# Substitutions in a minibinder against an IS110 family transposase

The binder covered a surface formed mainly by β-strands of an IS110 family transposase from Enterobacteriaceae, possibly one domain of the protein. Its 65 residues formed two helices joined by a long loop. All structures and binding outcomes here were computed, and none was measured.

Target sequence: MAGKVTETAVVGSVDTHKDLHVAAVVDQNNKVLRSLYFSTTRQGYQRMLAWMTSFGALKRIGVQCTGTDGSSLLRYLQNAGLEVLEVSAPD

Starting design: SSSLSRLEIIIEVLIQAIKKFRKLRRERREEGGEEEEEEGEIEIDEEDLAMMQRWLDEYLEALQS

In silico complex, binder last:
């Protein structure tokens, strides 16, 4: 049992695109805390994850994949040990 | 299973709100001819965040009704 059991629980969502990803974080009251654009590079993935976890205990991340750019982010997050939900695109 | 947790539902709805934001912003760029050079980490401002929040709330309310 880590001493962070009372830490704010957050979840993140990412809409992927070949040029930029947009990520947003909500708290357990469904309040959108912040949203940023991130580059579609490995460095962008690293910054996105660090940014998301800076808000609290990151419970889940949802990623809407479009093409290989979404697949690369999905794989990166899974390899980091996160629970990632791949969201189907209803567009 | 088709039974999503509360967190998974929130995640999906937030994605829809993000997509709506991006669609509206793209439409403005195409119609207004605005240059939107976005490199690196650019924070979405308070007004757009509030709009995203409003759409999230509306989508969640519709699912609960």
């Amino acid at each position: 049992m880590a001493g962070k059991v009372t830490e704010t629980a957050v979840v993140g969502s990412v809409d992927t695109h070949k040029d930029l990803h947009v990520a947003a974080v909500v708290d357990q009251n469904n309040k959108v805390l912040r949203s940023l654009y991130f580059s579609t590079t490995r460095q962008g993935y690293q910054r996105m994850l660090a940014w998301m976890t800076s808000f609290g205990a990151l419970k889940r991340i949802g990623v809407q994949c479009t093409g290989t750019d979404g697949s690369s982010l999905l794989r990166y997050l899974q390899n980091a040990g996160l629970e990632v939900l791949e969201v189907s695109a209803p567009d | 299973s088709s039974s999503l947790s509360r967190l998974e539902i929130i995640i999906e709805v937030l994605i829809q709100a993000i997509k709506k934001f991006r669609k509206l912003r793209r439409e403005r760029r195409e119609e207004g001819g605005e240059e939107e050079e976005e490199e690196g980490e650019i924070e979405i401002d308070e007004e757009d965040l509030a709009m995203m929040q409003r759409w999230l709330d509306e989508y969640l309310e519709a699912l609960q009704s």

Substituted positions always belong to the binder. Each step was made on, and compared with, the running best, initially the starting design.

## Step 1

The substitutions were I to A at position 10, R to L at 22 and E to G at 41. I10 had touched target N30, while R22 and E41 had formed salt bridges with target D15 and R47. Predicted affinity was much lower, and no reliable pose emerged. Removing two charge pairs may have been responsible.

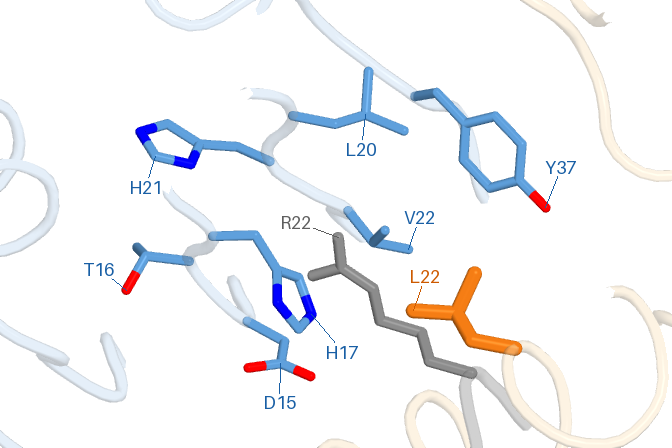
R to L at position 22 near target D15, L20 and V22, with the old side chain gray, the new one orange and the target blue. Only one of the repeated predictions is pictured each time, with dashes for its possible hydrogen bonds; the discussion ignores those that don't recur across predictions.

## Step 2

L to F at position 14 accompanied E to D at 38. L14, in helix 1, had rested on target S13, A24 and V26; loop residue E38 had no stable contact. The pair was predicted to diminish binding sharply, leaving the binder's placement uncertain. The ring may have been too bulky against the strands.

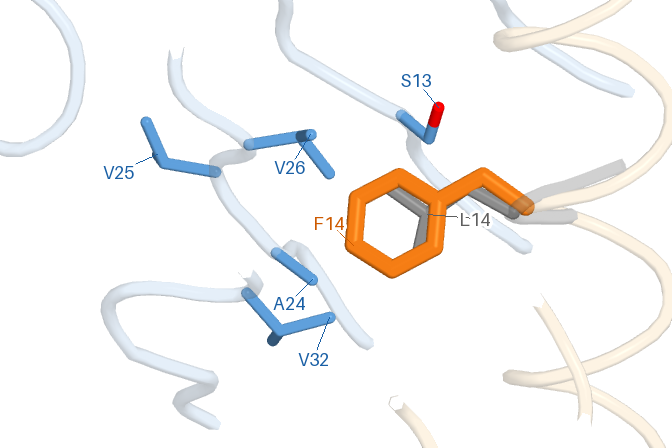
L to F at position 14, with target S13, A24 and V26.

## Step 3

R to L at position 22 and E to G at 41 returned, with I to T at 42, whose backbone had hydrogen-bonded to target Y37. Predicted affinity was far lower. L22 lay against target V22 and Y37, and both loop residues bonded to the Y37 backbone. These contacts apparently could not replace the two salt bridges.

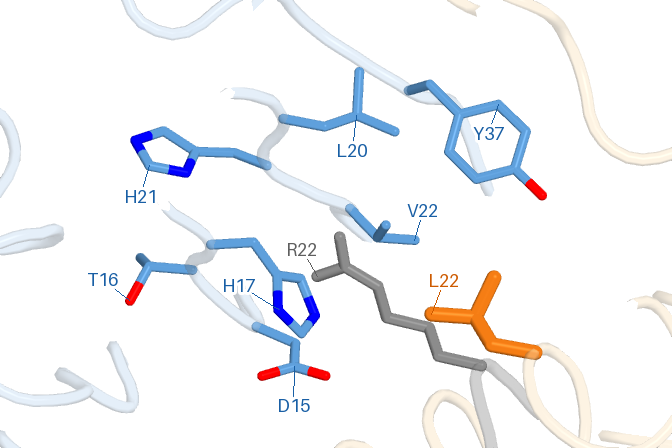
R to L at position 22, with target D15, V22 and Y37.

## Step 4

This step combined E to I at position 38, M to S at 52 and L to W at 56. In helix 2, M52 had contacted target S35 and L56 target N30. Predicted affinity was much lower, with no trustworthy pose. Shrinking one side chain while enlarging another may have unseated the helix.

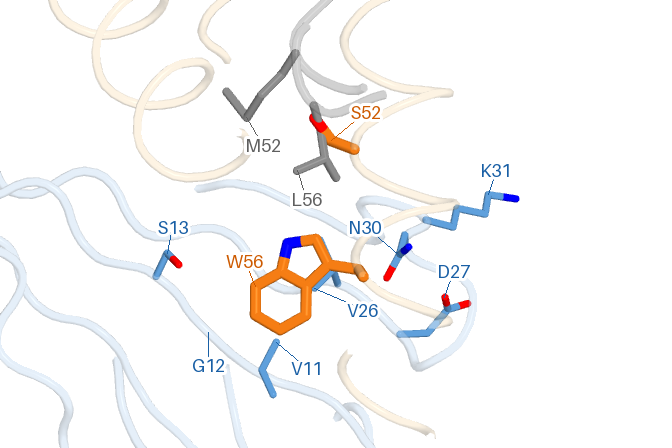
L to W at position 56 and M to S at 52, overlaid on the earlier pose near target V26 and N30.

## Step 5

The substitutions were S to V at position 5, L to K at 49 and D to S at 57. L49 had leaned on target V32 and R34; the others made little or no contact. Together they were predicted to diminish binding. K49 kept V32 and bonded to the target L33 backbone but left R34, whose positive charge may have repelled it.

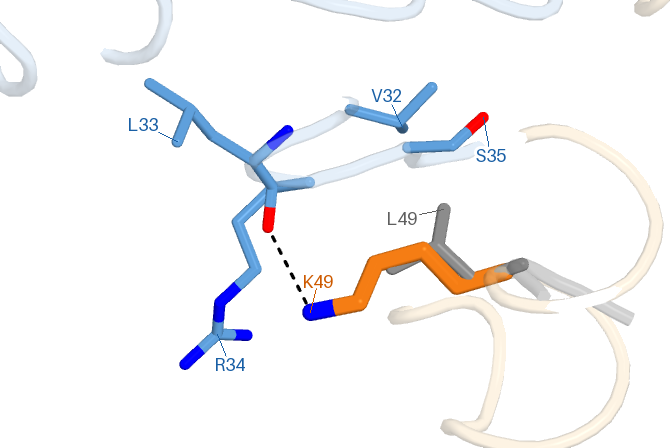
L to K at position 49, with target V32, L33 and R34.

## Step 6

I to H at position 18 came with G to V at 40. I18 had sat among target S13, D15, V22 and A24, while G40 grazed target Y37. Predicted affinity was far lower, and no dependable pose was found. Polar histidine probably suited this partly hydrophobic patch poorly.

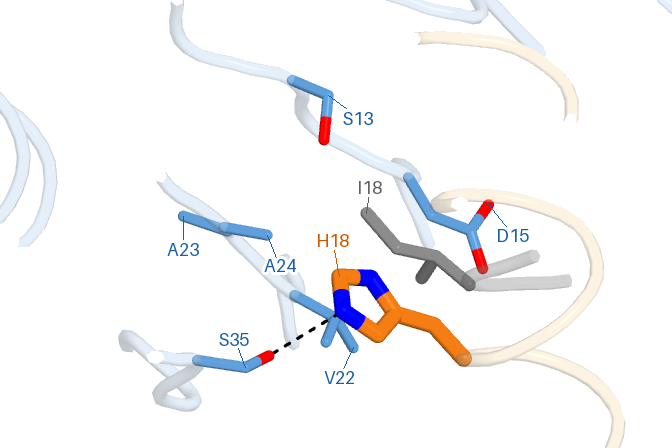
I to H at position 18, with target S13, V22 and A24.

## Step 7

Helix 1 received I to P at position 10, I to L at 11 and L to E at 14. I11 had nestled among target V11, R60, G62 and L85, with I10 on N30 and L14 on the strands. These changes were predicted to diminish binding greatly, and the pose was unresolved. A helix-breaking proline and a buried charge were both plausible causes.

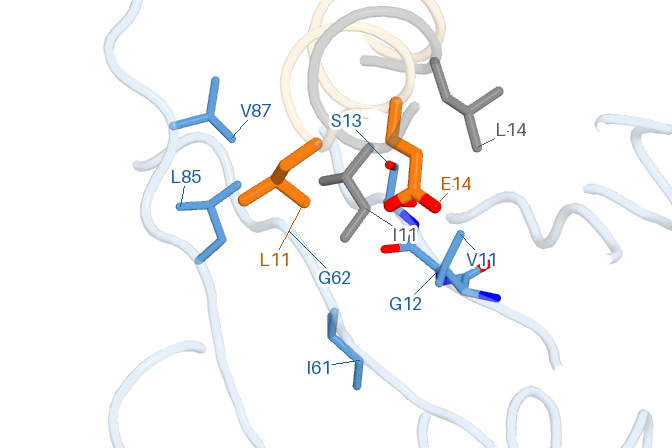
I to L at position 11 and L to E at 14, overlaid on the earlier pose near target V11, S13 and L85.

## Step 8

I to Y at position 10, I to W at 11 and D to Y at 57 replaced two residues near target N30 and the isoleucine beside target G62. Predicted affinity was much lower, without a credible pose. Tryptophan may have overfilled the space around position 11.

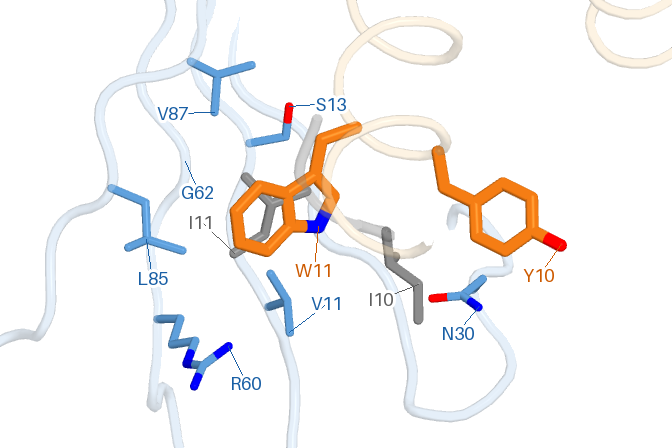
I to W at position 11 and I to Y at 10, with target V11, N30 and G62.

## Step 9

I to T at position 42 was paired with L to F at 56. The old residues had touched target Y37 and N30, respectively. Predicted affinity was higher, and this variant became the running best. F56 reached target V32 as well as N30, T42 retained the backbone bond, and binder E41 gained hydrogen bonds to target S39. Broader hydrophobic cover may have helped, although neither substitution was tested alone.

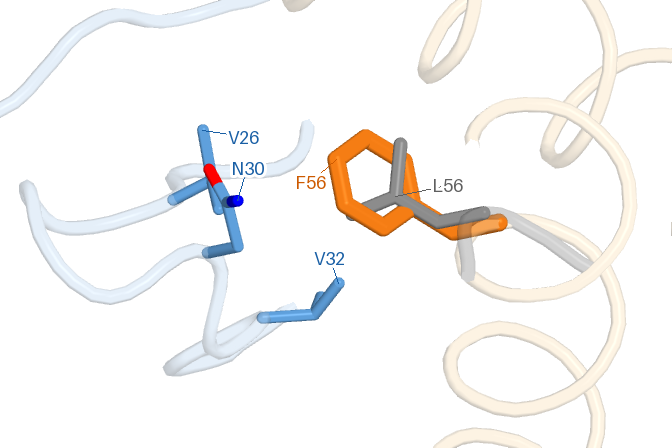
L to F at position 56, with target V26, N30 and V32.

## Step 10

The substitutions were E to I at position 12, which had touched target V87, and L to F at 60, which had brushed target N30. Predicted affinity was essentially unchanged, and neither was retained. Both new residues kept the same contacts, suggesting that extra hydrophobicity offered little at these edges.

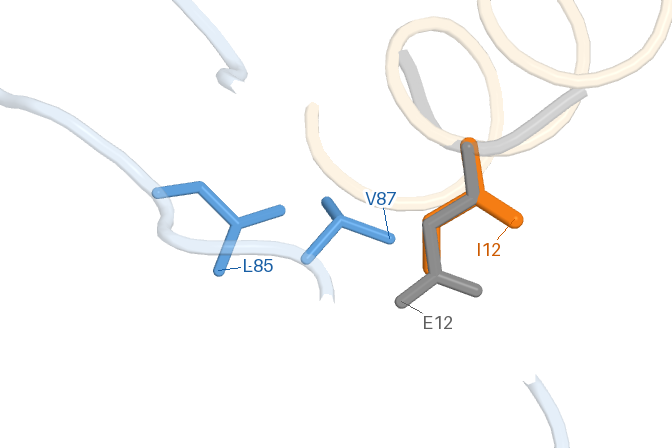
E to I at position 12, with target L85 and V87.

## Step 11

L to I at position 14 accompanied Q to V at 53. L14 had covered target S13, A24 and V26, and Q53 had hydrogen-bonded to the backbone of target N30 and V32. Predicted affinity was far lower, and no convincing pose emerged. Valine cannot make those side-chain bonds, and both β-branched replacements may have fitted their helices poorly.

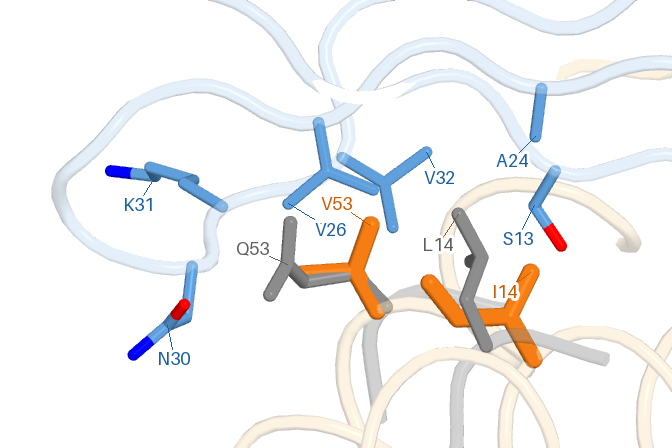
L to I at position 14 and Q to V at 53, with target A24, V26, N30 and V32.

## Step 12

This step made E to D at position 8, E to Q at 12 and I to R at 18. E8 had paired with target R60, E12 had touched V87, and I18 had occupied the patch around V22. The set was predicted to diminish binding strongly. D8 kept its salt bridge. R18 bonded to the V22 backbone but left target S13 and D15, and binder I11 and R22 each lost a hydrogen bond, suggesting that helix 1 was disturbed.

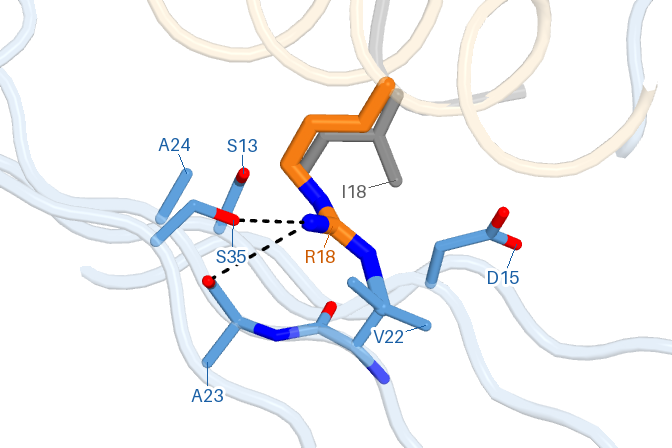
I to R at position 18, with target S13, D15, V22 and A24.

## Step 13

E to Y at position 38 came with F to W at 56. E38 had skimmed target L20 and Y37, and F56 had covered target N30 and V32. Predicted affinity was much lower. Y38 nevertheless settled on L20, and W56 added target V26, while binder E41 lost its bonds to target S39. The contacts did not readily explain so large a drop.

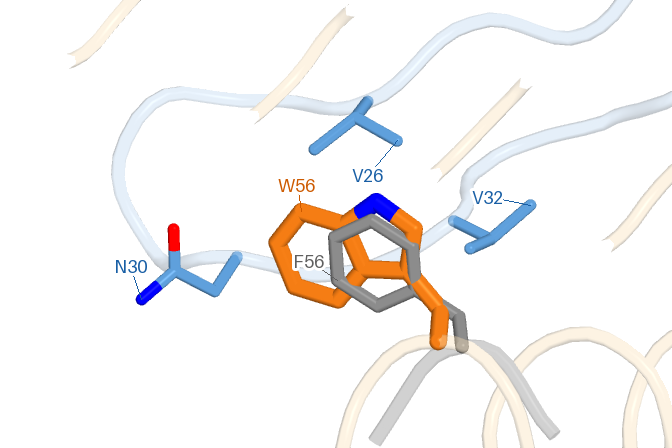
F to W at position 56, with target V26, N30 and V32.

## Step 14

The substitutions were K to E at position 19, I to Y at 44 and L to I at 49. K19 had paired with target D91, I44 had lain along S35 and Y37, and L49 against V32 and R34. Predicted affinity was lower. Y44 and I49 broadened their contacts, but E19 lost the salt bridge and approached target D15, so repulsion may have outweighed the added packing.

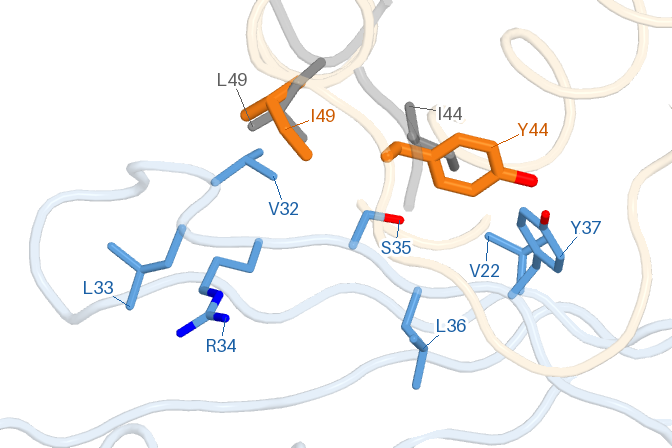
I to Y at position 44 and L to I at 49, with target R34, S35 and Y37.

## Step 15

S to P at position 2, K to R at 19 and E to P at 38 were combined. S2 had no lasting contact, K19 had paired with target D91, and E38 had grazed target L20 and Y37. The combination was predicted to boost binding and became the running best. R19 formed a salt bridge with target D15, P38 rested on L20 and Y37, and binder E43 gained a hydrogen bond to target W51. The new charge pair and a stiffer loop may both have contributed.

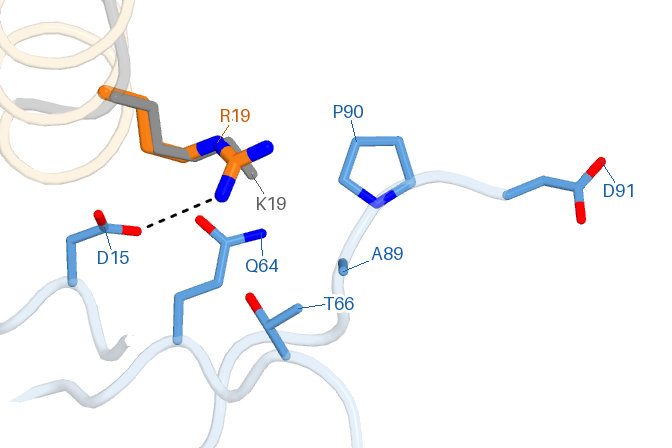
K to R at position 19, with target D15 and D91.

## Step 16

E to Q at position 41 accompanied L to S at 49. E41 had paired with target R47, and L49 had contacted target R34. Predicted affinity was far lower. Q41 touched target L36 and F38 without the salt bridge, and S49 scarcely reached target S35. Lost charge pairing and lost packing were both likely costs.

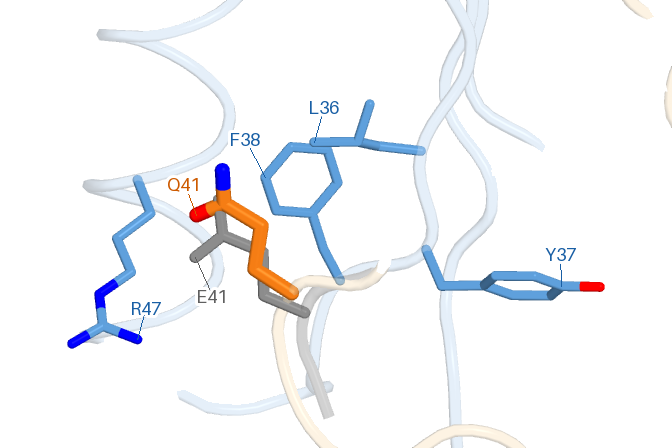
E to Q at position 41, with target L36, F38 and R47.

## Step 17

The substitutions were L to Y at position 24, which had no stable contact, and G to P at 40, which had lightly touched target L20, Y37 and S39. Predicted affinity stayed about level, and the running best was kept. P40 lay against L20 and S39, but hydrogen bonds to target Y37 and W51 from binder R25 and E43 disappeared, perhaps offsetting this.

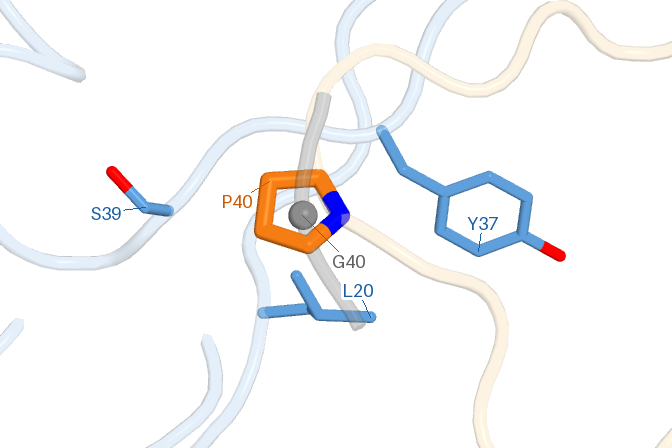
G to P at position 40, with target L20, Y37 and S39.

## Step 18

E to K at position 43 was joined by Q to K at 53. E43 had bonded to target R34 and W51, and Q53 to the backbone of target N30 and V32. The pair was predicted to diminish binding greatly. K43 and K53 merely touched target L36 and L33, and binder I44 lost its backbone bond to target S35. Reversing the charge beside R34 may have loosened the loop.

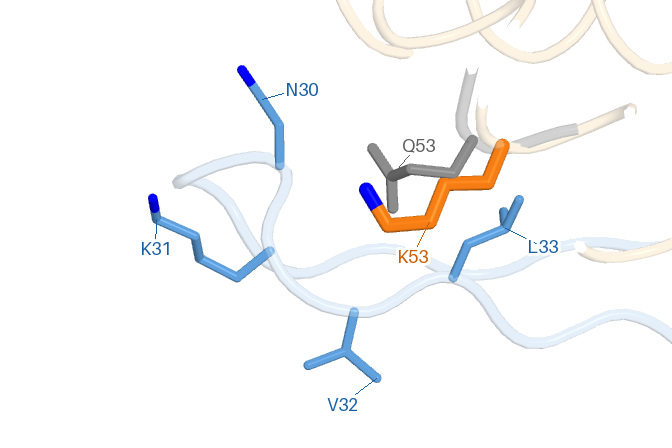
E43's partner substitution, Q to K at position 53, with target N30, V32 and L33.

## The overall best design

The design from step 15 was the overall best, with a confidently modelled interface and much higher predicted affinity than the start. It carried S to P at position 2, K to R at 19, E to P at 38, I to T at 42 and L to F at 56.

Final design: SPSLSRLEIIIEVLIQAIRKFRKLRRERREEGGEEEEPEGETEIDEEDLAMMQRWFDEYLEALQS

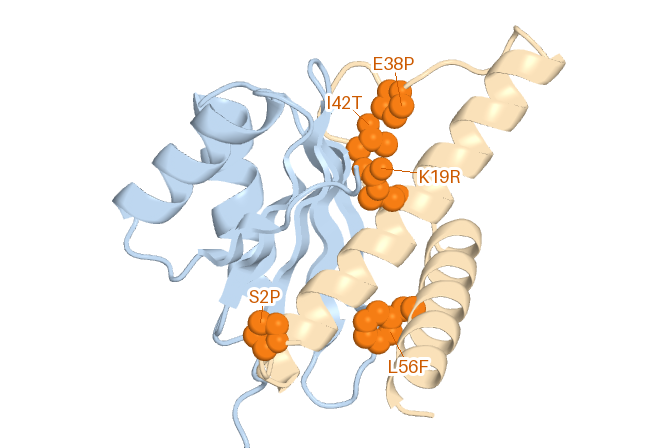
The final complex, with the target pale blue, the binder pale orange and side chains that differ from the start as orange spheres.

## What the target wants

Because substitutions were always grouped, these preferences are inferences. The predictions favored aliphatic binder residues I11, L14 and I18 against the target's strands, with L49 beside target R34 and phenylalanine at 56 over target V26, N30 and V32. They favored arginines at 19 and 22 facing target D15, and acidic residues at 8, 41 and 43 facing target R60, R47 and R34. Backbone bonds from 42 and 44 to target Y37 and S35, proline at 38 and the hydrogen bonds of Q53 completed the favored interface.

The predictions disfavored variants with bulky, polar or charged residues at 11, 14 or 18, tryptophan at 56, or lost charge pairs at 19, 22, 41 or 43. Added hydrophobicity at 12 and 60 brought no predicted gain.